The target is a protein annotated as DNA mismatch repair protein MutT, from Candidatus Woesearchaeota, possibly a single domain of it. The site is mostly loop, with a neighbouring helix and a little strand, and it mixes charged and hydrophobic side chains. The binder is an antibody Fv. All structures and binding effects described here are computed, not measured.

Target sequence: MKYDNPIPTVDLVIEYEDGIVIIERAGTPKGYALPGGHVDYGESTETAAIREAKEETNLDVSNLKLIGVFSDPLRDSRGHRMSIAYSAKGMGELKRGSDAKTVQVYSLDQIPKLAFDHDDILMRYKQNENH

Starting design: VH: QVQLQQSGPGLVKPSGTLSLTCAVSGASDDIVYLWSWVRQSPGRGLEWIGGIFKNGVTNYSPSLKSRVTMSVDQPKNQFSLHLTSVTAADTAVYYCARLTKDDAYWGQGTLVTVSS VL: DIQLTQSPSSLSVSVGDRVTITCRASQAIFTKVAWYQQKPGKAPKLLLYAADTLQSGVPSRFSGSGSGTDFTLTISSLQPEDFATYYCQHQSSLSFFGGGTKVEIK

Computed backbone of the complex, before any changes:
């Protein structure tokens, strides 16, 4: 029997050159978002976070720290998805992935409004940074 | 676009069962949403009764949980409310609603009176 | 269960006034708050979602703010069509409403 399970995803607050990496989405919903995506079968969430960072931003990430699990059934209108969110340090040359319209670095206080519940992820990140 | 049409009797005897149906048209199947029932007693505020996802998973208000059931009929794109053992306190306007993260659609409302 | 407490329960105001309505959650809910307007005999109408995001077609005099437990709805300059009852709602699979705030003509 099949079970109706939510889809696990990861999202990243990537620290890069004194800012945070934000993508502009090419697809639905349009707008700005944290880099991220689905956890593939056979991956840990840490492995998925590293892979998605590389695919979407071309950055190698390290120092992954768990921000939290964001699991409200209505957080993503496309389907019941939960997010395991990490902060990380990015290294390398920033380049957009094929699924993004743009990728940019923002100072923490100038980040635009984000899609999904990614502003809530960022809020928790800020709280953790400030202790 | 998305329209919610309510049907069901507006008069129910005490101790009986209140039964309402909400038919949904124009909705996309690829959007996660909660099909809800909300009521409002005369001169009072909105009270969320419960909700049902399209796959049949339900969430009920704790105060009503023992008397409420909801169901979905996917082929007909309809969802229903049953509230048992009604009293005069259950007299209210009943609304169905479809909720998403960024939108809400409401039925027209049905006054249900609990009276002998 | 998360409870929402609105204040005040009613306001007597004049056209042109700035109106502020508050909603307090019993536990932190990030920005997961919607605001509704309801006129007598009508179904509620969604004004804002995600605490501060204006629904399409809602006039810009309406705004929202807050995160965590404390949320506000502000009407910057009240218009005649804004006399109504306003409700906050927790945007979750347990979609509880606040008790409502009736905005009346002075």
């Amino acid at each position: 029997m099949k079970y109706d399970n939510p889809i696990p995803t990861v999202d990243l607050v990537i620290e890069y050159e004194d800012g945070i990496v934000i993508i502009e989405r090419a697809g639905t919903p349009k707008g700005y978002a944290l880099p991220g995506g689905h956890v593939d079968y056979g991956e840990s969430t840490e492995t998925a976070a590293i892979r998605e960072a590389k695919e979407e931003t071309n950055l190698d990430v390290s120092n992954l720290k768990l921000i939290g699990v964001f699991s409200d059934p209505l957080r993503d209108s496309r389907g019941h998805r939960m997010s395991i969110a990490y902060s990380a340090k990015g290294m390398g040359e920033l380049k957009r992935g094929s699924d993004a319209k743009t990728v940019q670095v923002y100072s923490l206080d100038q980040i635009p409004k984000l899609a999904f519940d990614h502003d809530d992820i960022l809020m928790r990140y800020k709280q953790n940074e400030n202790h | 676009q998305v329209q919610l049409q309510q049907s069901g009797p507006g008069l129910v005897k005490p101790s009986g069962t209140l039964s309402l149906t909400c038919a949904v048209s124009g909705a996309s199947d690829d959007i996660v949403y909660l099909w809800s029932w909300v009521r409002q007693s005369p001169g009072r505020g909105l009270e969320w009764i419960g909700g049902i996802f399209k796959n049949g998973v339900t969430n009920y208000s704790p105060s009503l949980k023992s008397r409420v059931t909801m169901s979905v009929d996917q082929p007909k794109n309809q969802f229903s409310l049953h509230l048992t053992s009604v009293t005069a306190a259950d007299t209210a306007v009943y609304y169905c609603a479809r909720l998403t993260k960024d939108d809400a659609y409401w039925g027209q409302g049905t006054l249900v009176t609990v009276s002998s | 269960d998360i409870q929402l407490t609105q204040s005040p329960s009613s306001l007597s105001v004049s056209v042109g006034d700035r109106v502020t309505i508050t909603c307090r959650a019993s536990q932190a809910i990030f920005t997961k708050v919607a605001w509704y307007q309801q006129k007598p005999g009508k179904a509620p109408k969604l004004l804002l979602y995600a605490a501060d995001t204006l629904q399409s077609g809602v006039p810009s005099r309406f705004s929202g703010s807050g995160s965590g437990t404390d949320f506000t709805l502000t009407i910057s300059s009240l218009q005649p069509e804004d006399f109504a009852t306003y409700y906050c709602q927790h945007q979750s699979s347990l979609s509880f409403f606040g008790g409502g705030t009736k905005v009346e003509i002075k």

Numbering runs sequentially along each chain. Binder residues are marked VH or VL, and unmarked residues belong to the target. Each variant is made from, and compared with, the baseline: the best design so far.

## VL T31I

Q: Does VL T31I raise, lower or preserve predicted binding to the target?

A: It lowers it sharply. In CDR-L1, VL Thr31 hydrogen-bonds to the helix residue Asp120 through both its backbone and its hydroxyl. Isoleucine keeps the branched shape but has no hydroxyl, so it may give up a bond and offer nothing in return. The variant cannot be placed reliably on the target, which leaves that unconfirmed.

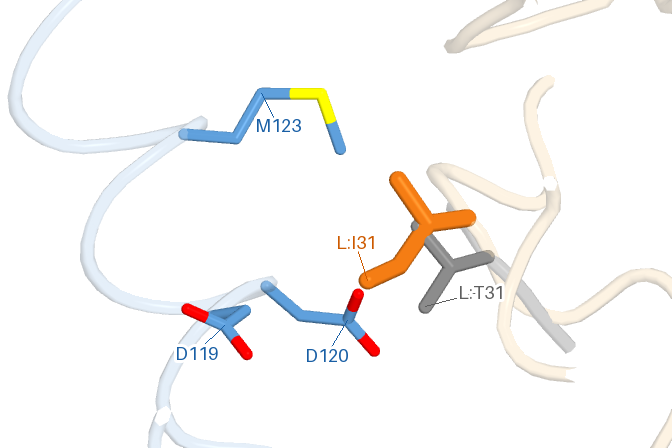
VL T31I beside target Asp119, Asp120 and Met123, with the old side chain gray, the new one orange and target residues blue. Each close-up shows one of several predicted models, with close polar atoms joined by dashes; some don't hold up in repeat predictions, and the text doesn't count them.

## VH L34R

Q: What happens to binding when the binder carries VH L34R?

A: Binding is predicted to deteriorate greatly. VH Leu34, in CDR-H1, only grazes Leu74. A long, charged arginine may be a poor neighbour for that hydrophobic residue, but the modelled complex is too uncertain to show where it goes.

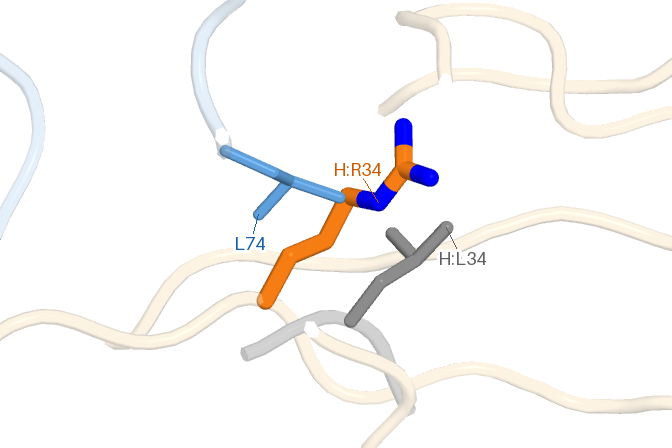
VH L34R beside target Leu74.

## VL S92M

Q: Does the VL S92M variant retain less predicted affinity than the baseline?

A: Yes, it retains less. VL Ser92, in CDR-L3, brushes Asp72 and Leu74. With methionine there is no dependable binding arrangement to inspect, and such faint original contacts do not explain the loss.

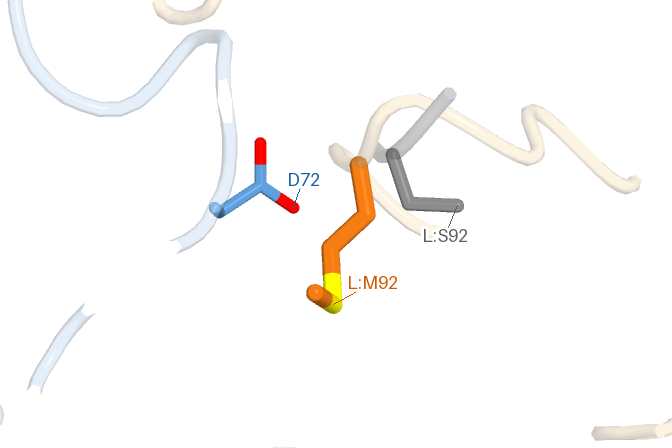
VL S92M beside target Asp72.

## VH W35D

Q: Is VH W35D expected to raise, lower or preserve binding?

A: It is expected to raise it, and the variant becomes the baseline. Neither tryptophan nor aspartate at this CDR-H1 position keeps up a contact with the target. Elsewhere, VH Lys101 comes to rest against Arg75, while VH Phe53 loses its packing with Leu74. The benefit is presumably indirect, perhaps because removing a bulky ring lets the loops settle differently.

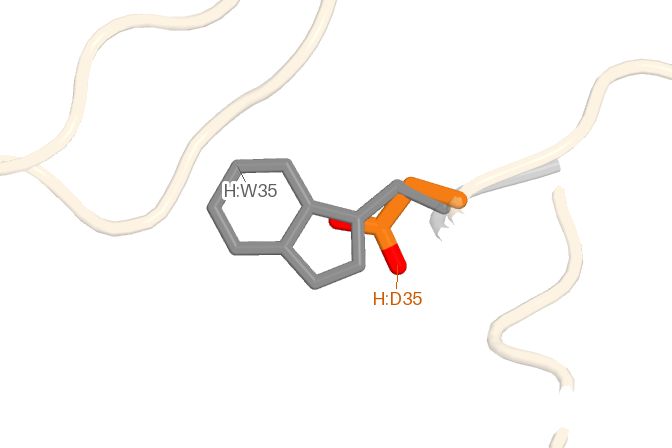
VH W35D, with no target residue near enough to be drawn.

## VL T53S and VL S93R

Q: How does binding respond to VL T53S together with VL S93R?

A: It is predicted to deteriorate, so neither replacement is kept. VL Thr53, in CDR-L2, hydrogen-bonds to Lys113, and VL Ser93, in CDR-L3, lies just within reach of Asp72 and Pro73. Serine could in principle keep the bond, while arginine adds bulk and charge. Without a trustworthy model of the complex or a test of each alone, neither can be singled out.

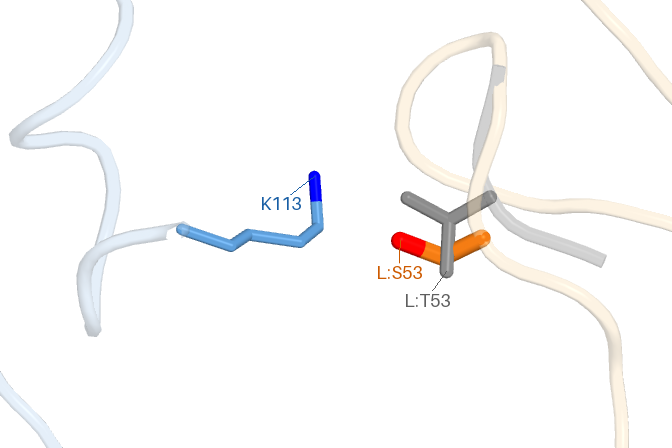
VL T53S beside target Lys113.

## VH D30N and VH V32N

Q: Does the variant with VH D30N and VH V32N retain less affinity than the baseline?

A: No, it is predicted to hold more, and both CDR-H1 replacements join the baseline. VH Val32 lies against Leu74 and Gly79 and shares a main-chain hydrogen bond with Ser77. VH Asn32 keeps that bond, nestles against Ser77 and Gly79, and adds hydrogen bonds to the backbone of Pro73, Asp76 and Gly79. An amide both donates and accepts such bonds, which suits a loop with exposed backbone.

VH Asn30 skims Ser77 and Arg78, where aspartate has no lasting contact. The new bonds offer a plausible explanation, but the gain belongs to the pair.

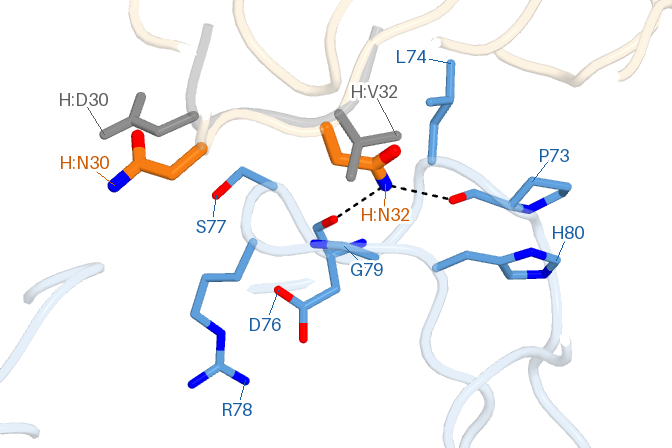
VH V32N and VH D30N beside the target loop, including Pro73, Asp76, Ser77, Arg78 and Gly79.

## VL F30L

Q: Does VL F30L raise, lower or preserve computed binding?

A: It roughly preserves it, and the baseline stays. VL Phe30, in CDR-L1, rests against Phe70, Asp120 and Arg124. Leucine loses Arg124 but still reaches the others, suggesting that a suitably shaped hydrophobic side chain can stand in for the ring.

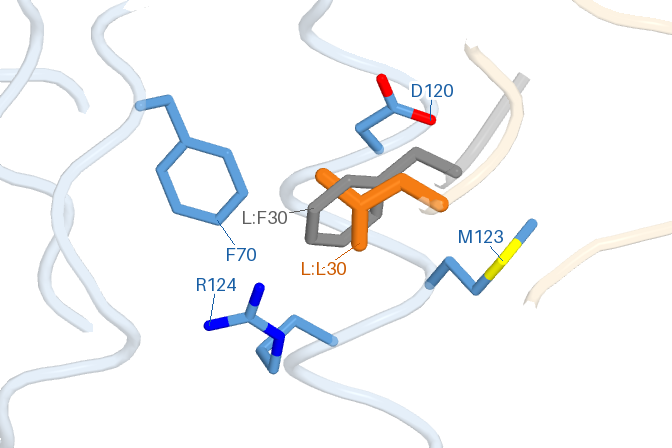
VL F30L beside target Phe70, Asp120, Met123 and Arg124.

## VL S92M on the current baseline

Q: What happens to binding when this baseline carries VL S92M?

A: Predicted binding stays about level, and serine remains. Both side chains make only glancing contact with Asp72, and VL Lys32 gains a salt bridge to that aspartate without clear benefit. The same replacement sets the starting design back, so its effect appears to depend on the rest of the binder.

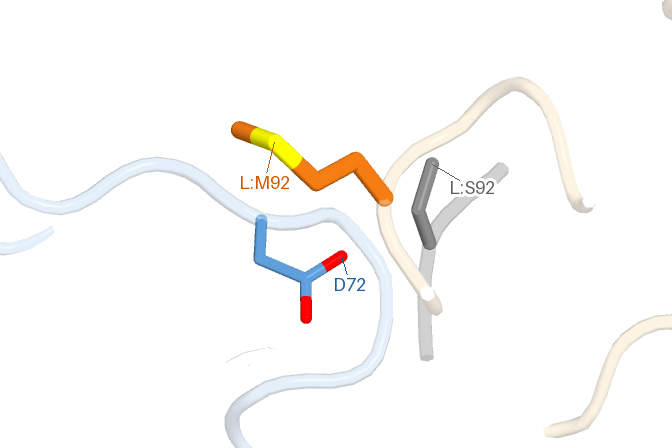
VL S92M beside target Asp72.

## VH K101N

Q: Does the VH K101N variant retain less predicted affinity than the baseline?

A: No, it retains about the same, and is not carried forward. In CDR-H3, VH Lys101 lies against Arg75 and Phe116 and hydrogen-bonds to the Phe116 backbone. The shorter asparagine trades these contacts for a bond to the Arg75 backbone. Meanwhile VH Asn30 settles against Ser77, and VH Asn32 takes over contact with Leu74 from VH Leu34. The gains and losses may cancel.

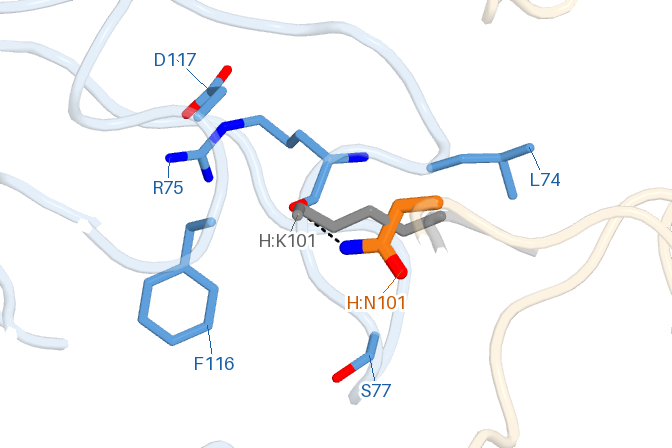
VH K101N beside target Leu74, Arg75, Ser77, Phe116 and Asp117.

## VH N32E and VL S93T

Q: Do VH N32E and VL S93T together raise, lower or preserve predicted binding?

A: They lower it. VH Glu32 keeps the main-chain bond with Ser77 and the fit against Ser77 and Gly79, but loses asparagine's bonds to the backbone of Pro73, Asp76 and Gly79. VL Thr93 meets Pro73 just as serine does, and VL Lys32 gains a salt bridge with Asp72. A charged glutamate cannot donate hydrogen bonds, which makes it the likelier cause, although it is not tested alone.

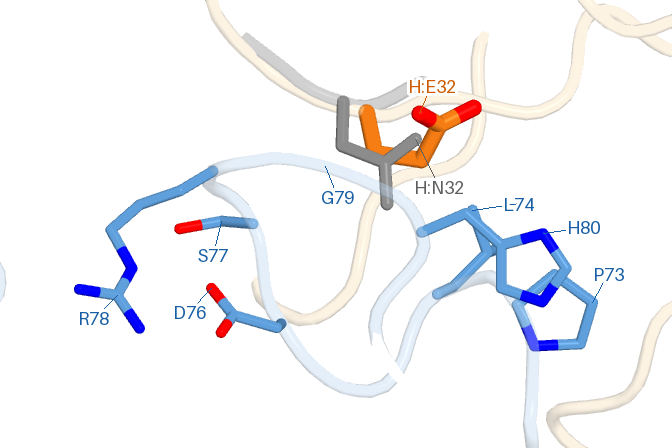
VH N32E beside the target loop, including Pro73, Asp76, Ser77 and Gly79.

## VL S92D

Q: What becomes of binding when the binder carries VL S92D?

A: It is expected to deteriorate. Serine's light touch on Asp72 disappears, and aspartate finds no stable partner. VL Phe30 also loses its packing with Phe70 and Asp120, and VL Lys32 its salt bridge with Asp117. Repulsion between the new carboxylate and this acidic patch may unsettle the nearby CDR-L1.

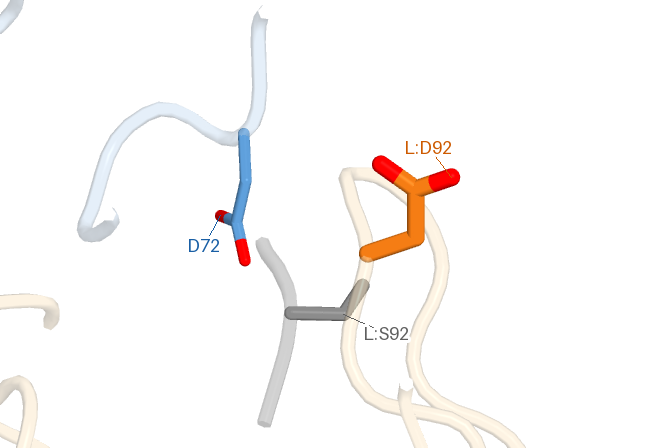
VL S92D beside target Asp72.

## VH K101L and VL F30I

Q: Does the variant with VH K101L and VL F30I retain less affinity than the baseline?

A: Yes, it is predicted to retain less. VH Leu101 stays against Arg75 but loses both the packing and the hydrogen bond with Phe116. VL Ile30 keeps Phe70 and Arg124 but leaves Asp120, and the salt bridge from VL Lys32 to Asp117 breaks. Each position tolerates a different replacement alone, so the cost could come from either new side chain or their combination.

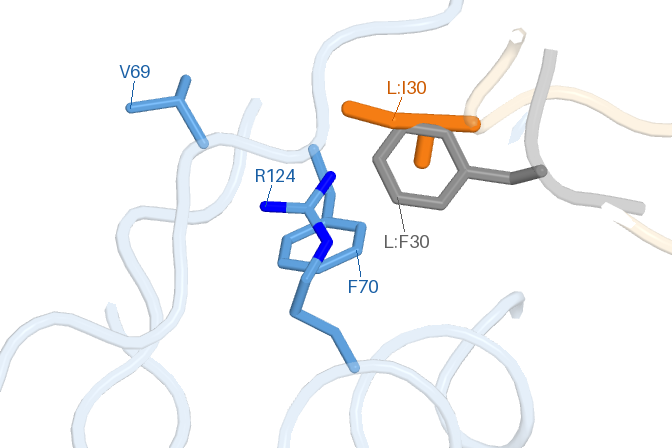
VL F30I beside target Val69, Phe70 and Arg124, with the old binder overlaid on the new pose.

## VL T31Y

Q: Does VL T31Y raise, lower or preserve predicted binding?

A: It raises it, and the variant becomes the baseline. Tyrosine gives up threonine's side-chain hydrogen bond to Asp120, keeps the backbone one, and lies against Asp119, Asp120 and Met123. The hydroxyl bond is therefore dispensable here. A broad ring along the helix seems to more than repay its loss, as the smaller isoleucine, tried on the starting design, may be unable to do.

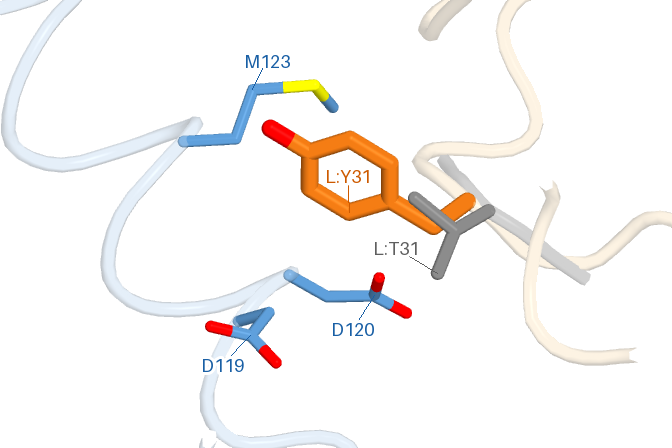
VL T31Y beside target Asp119, Asp120 and Met123.

## VH F53V

Q: What happens to binding when the binder carries VH F53V?

A: Computed binding deteriorates, so phenylalanine stays. In CDR-H2, VH Phe53 sits against Pro73, and aromatic rings often pair well with proline. Valine makes no sustained contact with the target, probably because it is too short.

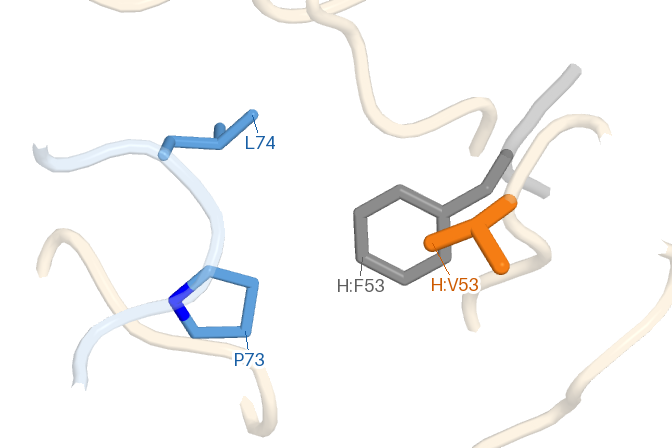
VH F53V beside target Pro73 and Leu74.

## The resulting design

The best design overall is the VL T31Y variant, which also carries VH D30N, VH V32N and VH W35D. It is predicted to bind far better than the start, with moderate confidence in the modelled interface.

Final design: VH: QVQLQQSGPGLVKPSGTLSLTCAVSGASDNINYLDSWVRQSPGRGLEWIGGIFKNGVTNYSPSLKSRVTMSVDQPKNQFSLHLTSVTAADTAVYYCARLTKDDAYWGQGTLVTVSS VL: DIQLTQSPSSLSVSVGDRVTITCRASQAIFYKVAWYQQKPGKAPKLLLYAADTLQSGVPSRFSGSGSGTDFTLTISSLQPEDFATYYCQHQSSLSFFGGGTKVEIK

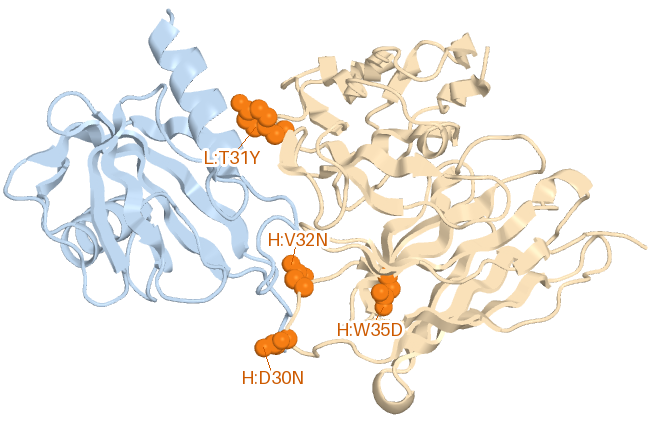
The whole final complex, with the target pale blue, the binder pale orange and side chains that differ from the start as orange spheres.

## What this target wants

Along the loop from Pro73 to Gly79, the predictions favor an amide that bonds to the backbone: VH Asn32, introduced together with VH Asn30. They also favor hydrophobic partners for Pro73 and Leu74, supplied by VH Phe53 and VH Leu34. Just off the interface, VH Asp35 is preferred to tryptophan.

Around the helix and Phe70, they favor a broad ring at VL Tyr31 and a hydrophobic side chain at VL position 30, where leucine does about as well as phenylalanine. VH position 101 accepts lysine or asparagine, each bonding to target backbone. VL Lys32 pairs with Asp117 and Asp120, VL Asp52 and VL Thr53 with Lys113, and VH Asn55 with Asp4, though none of these binder residues is varied alone.

The predictions argue against isoleucine at VL position 31, arginine at VH position 34, a short valine at VH position 53 and an acid at VL position 92, near Asp72. More tentatively, they discourage glutamate at VH position 32, where the target's loop appears to want a hydrogen-bond donor.